# Mutating a minibinder against a Promicromonosporaceae polyketide cyclase/dehydrase/lipid transport protein

Target sequence: MSGASTSGSGASGGNSSGPRRYRDVRAIPVGAPPEAVWRAVLDQVEVLGRPSWYVWLIGCRDRRAEGPRPLRPGSVVPGFRVTAADPPARLVLDGVHRFSVYTLTFLLLPDDDGGTRLEAHTDATFPGVLGAVYRLLVIDSGIHKIATRSIVTRVRRRTGPATG

Starting binder: DEEEEEEEELKRELPRPLRIFVRVAEILIRLARRLLRRGEDDPDGGEGSEEVRRIIFDMFVIYASFAGEIIYVIRQLQ

This is the structural model for those sequences.
């Protein structure tokens, strides 16, 4: 039961990786230049973190905020580690816990009007039967899409005009 | 305002995951009871009883992770 072998039905090669992959892209326009959106993304990433009880319970590799600031490769927030930072265009975070291996990528693409197209890319796999159950409840229920949309919306809010 | 409309849309989408959350809790409670009864029916207790406890713990962790995502979203909409 602990092996990586197939269950014995006439399966094709590569059964362990293909269609169990979840990919999602959320994109919004932001009326601020990429440099301002970059700062807002960094600030929002600092508050992506979940409570410490959740992080420990679910078995996240990356459990508490540490590492260099401003965020760059090697920086950690609860649940995520930065693996690439190309300011002001691209920030890549990855993570792993008991039920999922995942990557969150922010892309900041300049628009013609001086604004920015902010994209949040999610790429995740859910190994094993428990991973599939986790995916069903967390992804297929719709709650993850709501969470991702709220993240990009809050980045945009951080760039909104301040009075004064 | 566009931001307020987006937040209202997100709030309208939230009841579905909440209904699933409640229904899943009922299913998990019933399943845990069935698994615990099987564990009690195996009085030698060894590998079978520990496996049942592990499965129940993993089910609880997955459910708690679902709760954690819901709590996170609710906080973001406040």
């Amino acid at each position: 039961m602990s092996g990586a072998s197939t269950s014995g039905s006439g399966a094709s090669g590569g059964n362990s990786s293909g269609p169990r992959r979840y990919r999602d892209v959320r994109a919004i326009p932001v009326g601020a230049p990429p440099e301002a959106v970059w700062r807002a993304v960094l600030d929002q990433v600092e508050v992506l973190g979940r409570p410490s009880w959740y992080v420990w319970l679910i078995g996240c590799r990356d459990r508490r905020a540490e590492g260099p600031r401003p965020l760059r490769p090697g920086s950690v927030v609860p649940g995520f580690r930065v693996t690439a930072a190309d300011p002001p265009a691209r920030l890549v975070l990855d993570g792993v816990h008991r039920f999922s291996v995942y990557t969150l990528t922010f892309l900041l693409l300049p628009d013609d009007d001086g604004g920015t197209r902010l994209e949040a890319h999610t790429d995740a796999t859910f190994p094993g039967v428990l991973g599939a159950v986790y995916r069903l409840l967390v992804i297929d229920s719709g709650i993850h899409k709501i969470a991702t949309r709220s993240i990009v919306t809050r980045v945009r809010r951080r760039t909104g005009p301040a009075t004064g | 305002d566009e931001e307020e409309e987006e937040e209202e849309e997100l709030k309208r989408e939230l009841p579905r995951p909440l209904r699933i959350f409640v229904r899943v809790a009922e299913i998990l409670i019933r399943l845990a009871r069935r698994l615990l009864r099987r564990g009690e029916d195996d009085p030698d207790g060894g590998e079978g009883s520990e496996e049942v406890r592990r499965i129940i713990f993993d089910m609880f962790v997955i459910y708690a992770s679902f709760a954690g995502e819901i709590i996170y979203v609710i906080r973001q909409l406040q």

All structures and outcomes here are computed rather than measured, and real binding may differ.

## Step 1: M59L, G68H

What do M59L and G68H do to affinity for the target?

Prediction: They raise it.

Both sit in the binder's second helix. M59 makes no lasting contact, whereas leucine reaches target L130. G68 only grazes target Y54, while histidine lies against R50, P51 and Y54. Either added contact could explain the gain, and this variant becomes the parent.

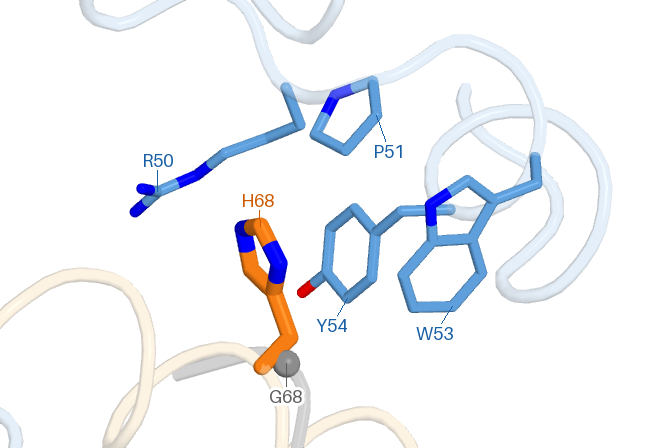
G68H beside target R50, P51, W53 and Y54, with the old residue gray, the new one orange and the target's residues blue. Throughout, dashed lines are the polar contacts of just the one model drawn; a bond that most other predictions lack is treated as absent in the text.

## Step 2: D1E, L10G, E69M, Y72H

Would this variant bind more weakly than the parent, or more strongly?

Prediction: Much more weakly, most likely.

The variant cannot be placed reliably on the target. In the parent, D1 is free, L10 in the first helix touches target I146 and R149, E69 pairs with target R50, and Y72 meets target A147. Glycine removes a hydrophobic side chain and can destabilize a helix, and methionine cannot form a salt bridge, but no single cause is isolated. The parent stays.

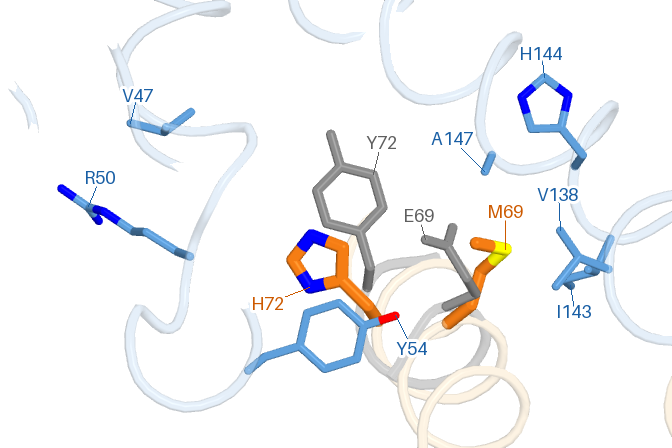
E69M and Y72H, with target V47, R50, Y54, I143 and A147.

## Step 3: E3D

True or false: E3D weakens the binder.

Prediction: False, it becomes a stronger binder.

Near the start of the first helix, E3 forms a salt bridge with target R157. Aspartate bridges to R156 instead and rests against T153, R156 and R157. The shorter acid seems to fit this arginine-rich patch more closely, and E3D joins the parent.

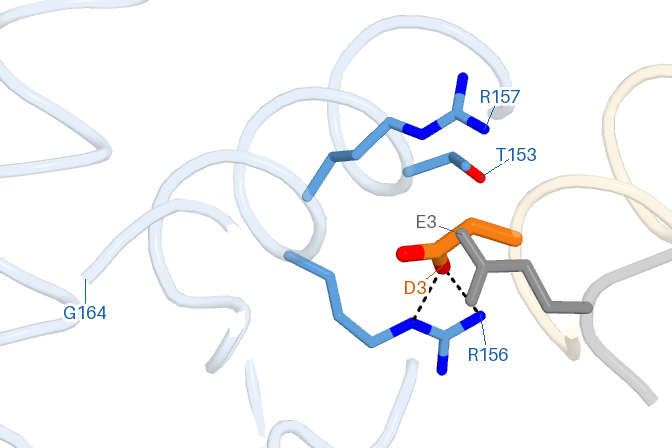
E3D among target T153, R156 and R157.

## Step 4: E9D, L77Y

Do E9D and L77Y reduce binding?

Prediction: Yes, sharply.

Shortening binder E9 turns its salt bridge with target R149 into a glancing contact. Y77, near the binder's C-terminus, brushes target S150, where leucine made no contact. Binder L10 also loses target R149 and S150, so the first helix may sit less well. Neither mutation can be blamed alone, and both are dropped.

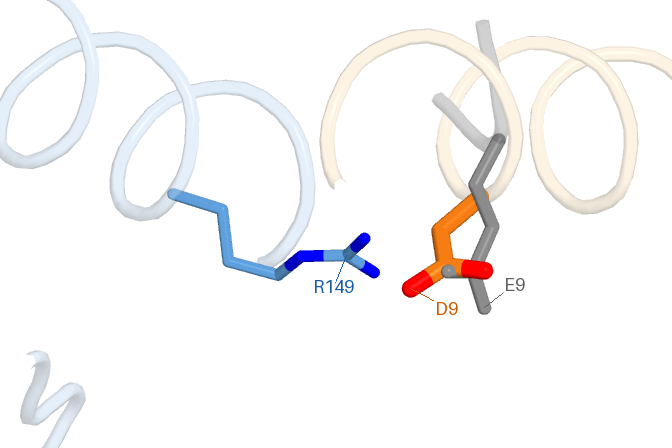
E9D next to target R149.

## Step 5: D3Y

With D3Y, does the binder become less sticky toward the target?

Prediction: Yes, less sticky.

Tyrosine touches only target R157, giving up aspartate's salt bridge with R156 and its contact with T153. A large neutral ring apparently suits these arginines less than a compact acid does. The parent keeps D3.

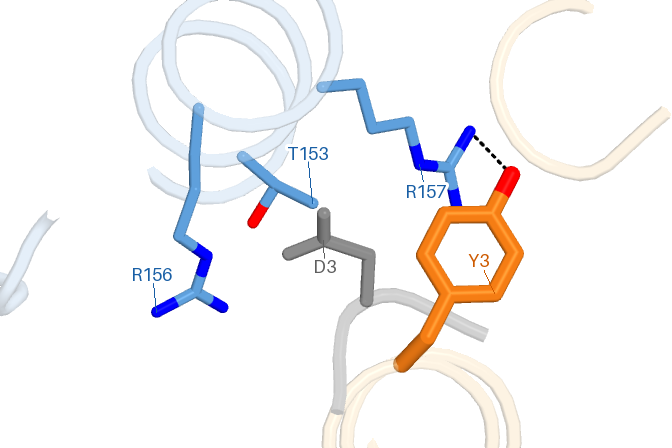
D3Y with target T153, R156 and R157.

## Step 6: L10I, L28I, V61A, Y72F

Do these mutations damage the interface?

Prediction: No, they likely benefit binding.

In the second helix, Y72 only skims target Q44, V47 and L48. Phenylalanine settles against L48, A147 and I151, a nonpolar patch that plausibly prefers a ring without a hydroxyl. Binder I10 keeps leucine's partners, position 28 stays off the interface, and A61 retains target L57 and F99 but loses I58. Y72F is an attractive explanation, though untested alone. All four enter the parent.

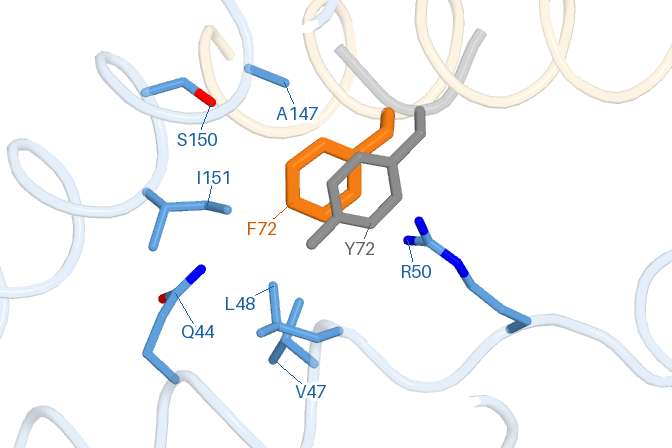
Y72F near target Q44, V47, L48, A147 and I151.

## Step 7: A64I, L77I

How do A64I and L77I affect affinity?

Prediction: They leave it about the same.

In the second helix, isoleucine 64 leans on target W53 and L57, which alanine scarcely reaches. Position 77 is free with either side chain. The added hydrophobic contact brings no evident benefit, and the parent stays.

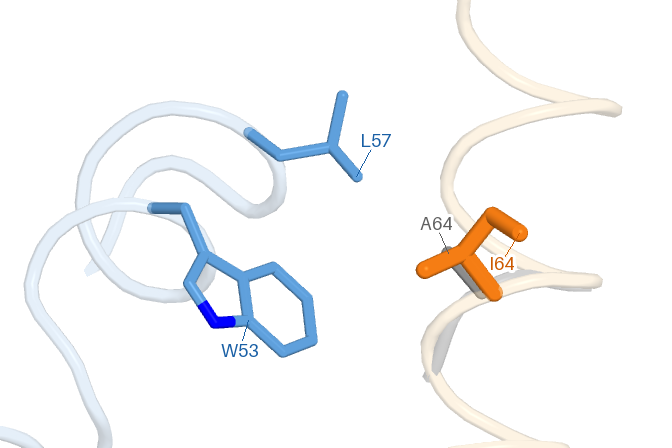
A64I beside target W53 and L57.

## Step 8: L77I

Would L77I alone bind more weakly or more strongly than the parent?

Prediction: Probably neither; roughly equal.

Leucine makes no lasting contact, and isoleucine merely grazes target R154. A conservative swap at the interface's edge seems to matter little, and it is not kept.

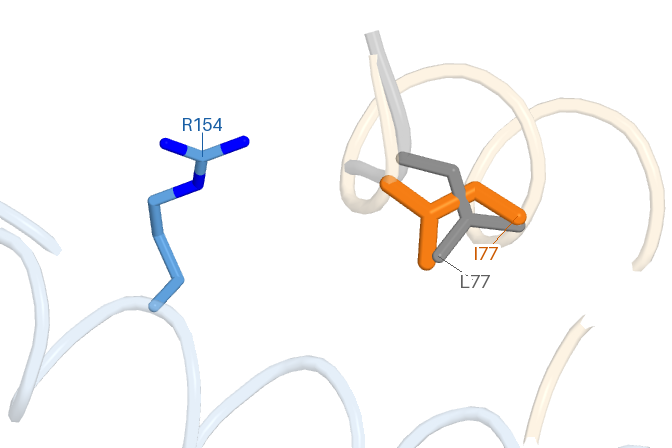
L77I near target R154.

## Step 9: L18I, V24A, S65A

True or false: these mutations weaken binding.

Prediction: False, they strengthen it.

In the first helix, position 18 remains off the interface, and A24 touches target L137 as valine did. In the second, S65A gives up a hydrogen bond to target Y54, keeps contact with Y54 and I58, and adds Y134. Alanine favors helices and may suit these largely nonpolar surroundings, though the credit cannot be divided. All three enter the parent.

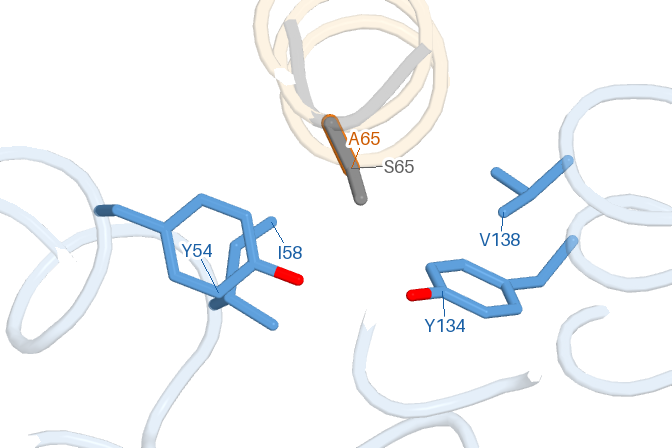
S65A among target Y54, I58, Y134 and V138.

## Step 10: E7F, F66L

Do E7F and F66L reduce binding?

Prediction: No, binding holds.

Binder F7 exchanges a salt bridge with target R157 for contacts with T153, R154 and R157, while binder E4 takes over the bridge. In the second helix, L66 keeps target L137 and I143 but loses S141. Gains and losses may cancel, and the parent stays.

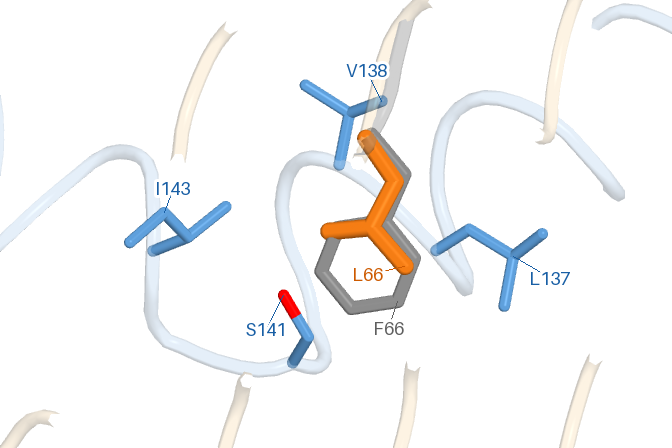
F66L with target L137, V138, S141 and I143.

## Step 11: E13Y, D58V

Do E13Y and D58V make the binder less sticky?

Prediction: Yes, far less sticky.

Each helix loses a salt bridge: E13's with target R149 and D58's with target R98. Y13 only brushes target I146 and R149, while V58 still meets F99 and L130. Binder I62, A65 and H68 also shed contacts. Losing the charge pairs may loosen the fit, although their separate roles are unknown. Both mutations are dropped.

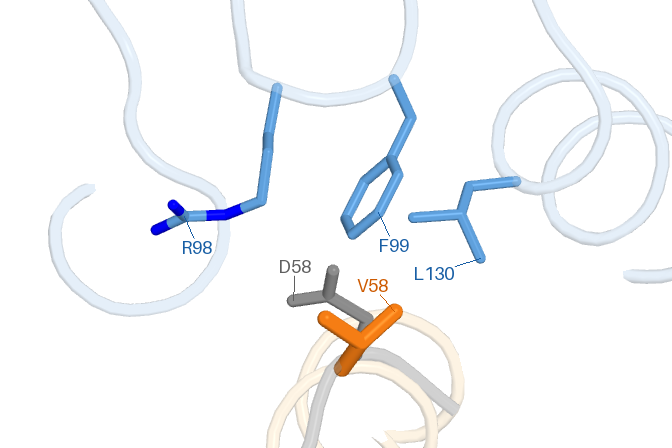
D58V beside target R98, F99 and L130.

## Step 12: E7Y, F57K, Q76K

Does this set of mutations harm the interface?

Prediction: Yes, binding likely suffers badly.

No dependable binding arrangement emerges. In the parent, E7 pairs with target R157, F57 lies against target L57, and Q76 hydrogen-bonds to target Q44 while touching S150 and R154. The lysines would bring positive charge beside a leucine and an arginine, both plausible mismatches. The parent stays.

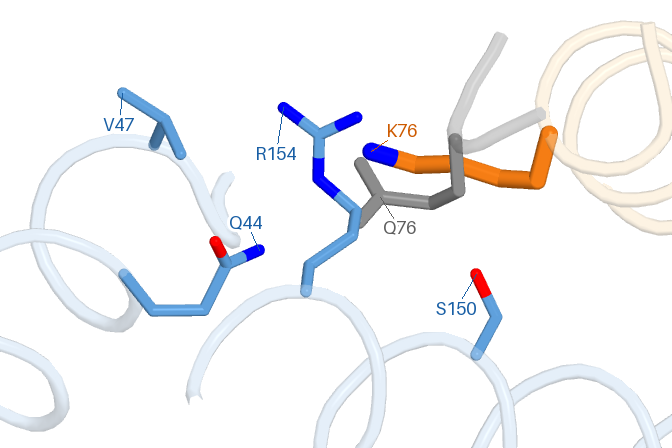
Q76K with target Q44, V47, S150 and R154.

## Step 13: A65V, F66D, Q76L

What happens to affinity with these second-helix mutations?

Prediction: It falls steeply.

The variant's position on the target is too uncertain to read contacts from. Aspartate would put a charge where F66 meets target L137, S141 and I143. Valine could crowd the site A65 occupies against target Y54, I58 and Y134, and leucine cannot make Q76's side-chain hydrogen bond. Any of these could contribute, and none is kept.

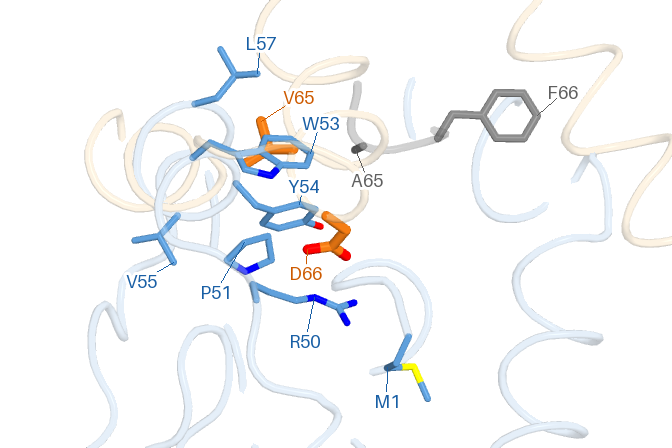
F66D and A65V, with the variant laid onto the parent's pose and target R50, P51, W53, Y54 and L57 drawn.

## Step 14: L36R

Is the L36R variant a weaker or a stronger binder than the parent?

Prediction: Probably about equal.

Late in the first helix, neither side chain engages the target, which likely explains why the added charge has little effect. The parent stays.

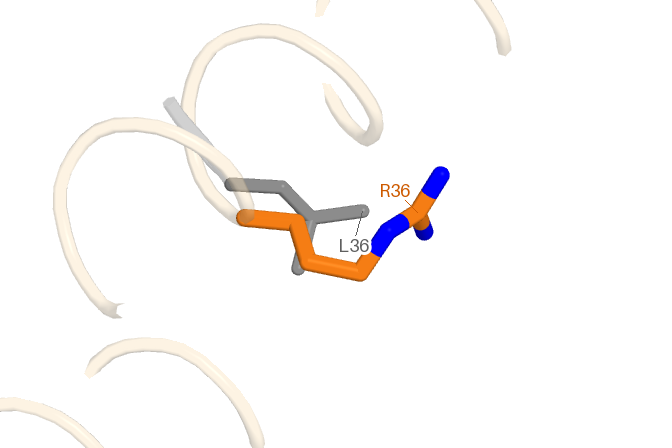
L36R, with no target residue close enough to be drawn.

## Step 15: E2P, E9S

True or false: E2P and E9S weaken binding.

Prediction: False; binding barely shifts.

Both first-helix salt bridges give way to other contacts: P2 rests against target R156, and S9 hydrogen-bonds to target R149. Neighboring binder acids pair with the same arginines and may compensate. This suggests that losing E9's bridge does not by itself explain step 4. The parent stays.

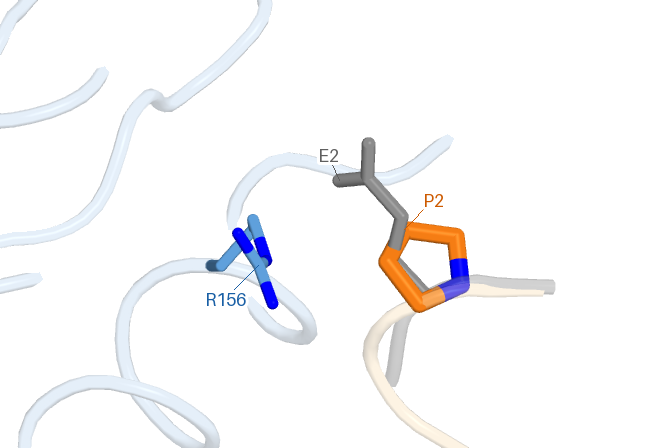
E2P beside target R156.

## Step 16: E9S, E69N, L77I

Do these mutations reduce binding?

Prediction: No, it holds.

Binder S9 again hydrogen-bonds to target R149, and I77 stays free. N69 keeps contact with target I143 but loses the salt bridge to R50. That bridge therefore looks dispensable here, making its loss a doubtful explanation for step 2. The parent stays.

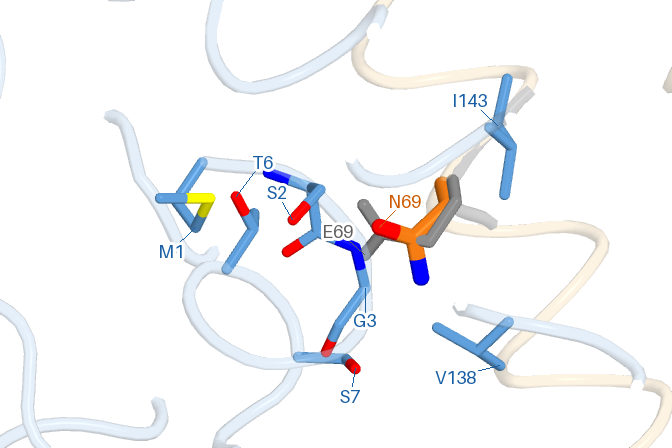
E69N near target V138 and I143.

## Step 17: E4A, A64R

With E4A and A64R, is the binder less sticky?

Prediction: No, about equally sticky.

Binder position 4 only grazes target R157 with either residue. Arginine 64 lies along target L57, which alanine hardly reaches. Since isoleucine also fits there, position 64 seems tolerant. Neither mutation is kept.

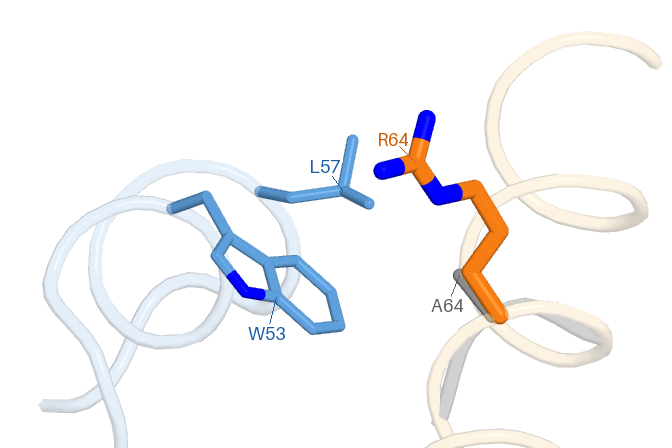
A64R with target W53 and L57.

## The best design

The variant from step 9 is the best overall, with a confidently modelled interface and far better predicted binding than the start. It carries E3D, L10I, L18I, V24A, L28I, M59L, V61A, S65A, G68H and Y72F.

Final binder: DEDEEEEEEIKRELPRPIRIFVRAAEIIIRLARRLLRRGEDDPDGGEGSEEVRRIIFDLFAIYAAFAHEIIFVIRQLQ

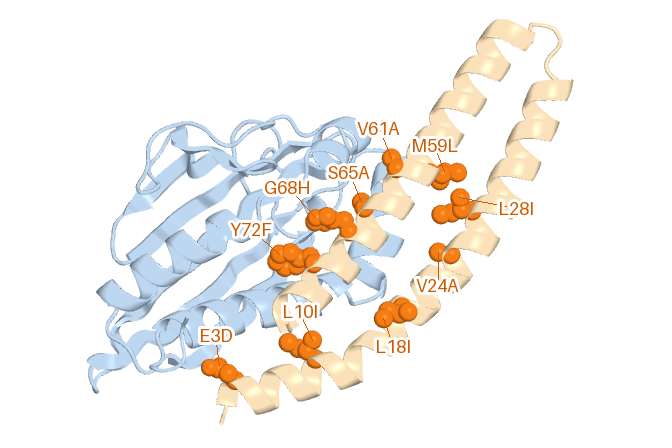
The whole final complex, with the target pale blue, the binder pale orange and side chains that differ from the start as orange spheres.

## What this target wants

Along the binder's first helix, the predictions favor acids facing target R149, R156 and R157. The clearest preference, from single mutations, is at position 3: aspartate over glutamate or tyrosine. The acids at 2, 7 and 9 appear replaceable in some combinations. Further along, nonpolar I10 and P17 cover target I146.

The second helix carries most of the hydrophobic interface. The predictions favor nonpolar F57, I62 and F66 against target L57, F99, L130, L137 and I143, with leucine tolerated at 66. They also favor small alanines at 61 and 65, histidine at 68 against target Y54, and phenylalanine at 72 against target L48, A147 and I151, though each arrived with other mutations.

The changes to avoid are those found in variants predicted to bind far worse: charges at 57 or 66, glycine at 10, E9D with L77Y, removal of both E13 and D58, and replacement of the hydrogen-bonding Q76. These warnings all come from combined mutations. Extra contact alone is not enough, as larger side chains at 64 bring no predicted gain.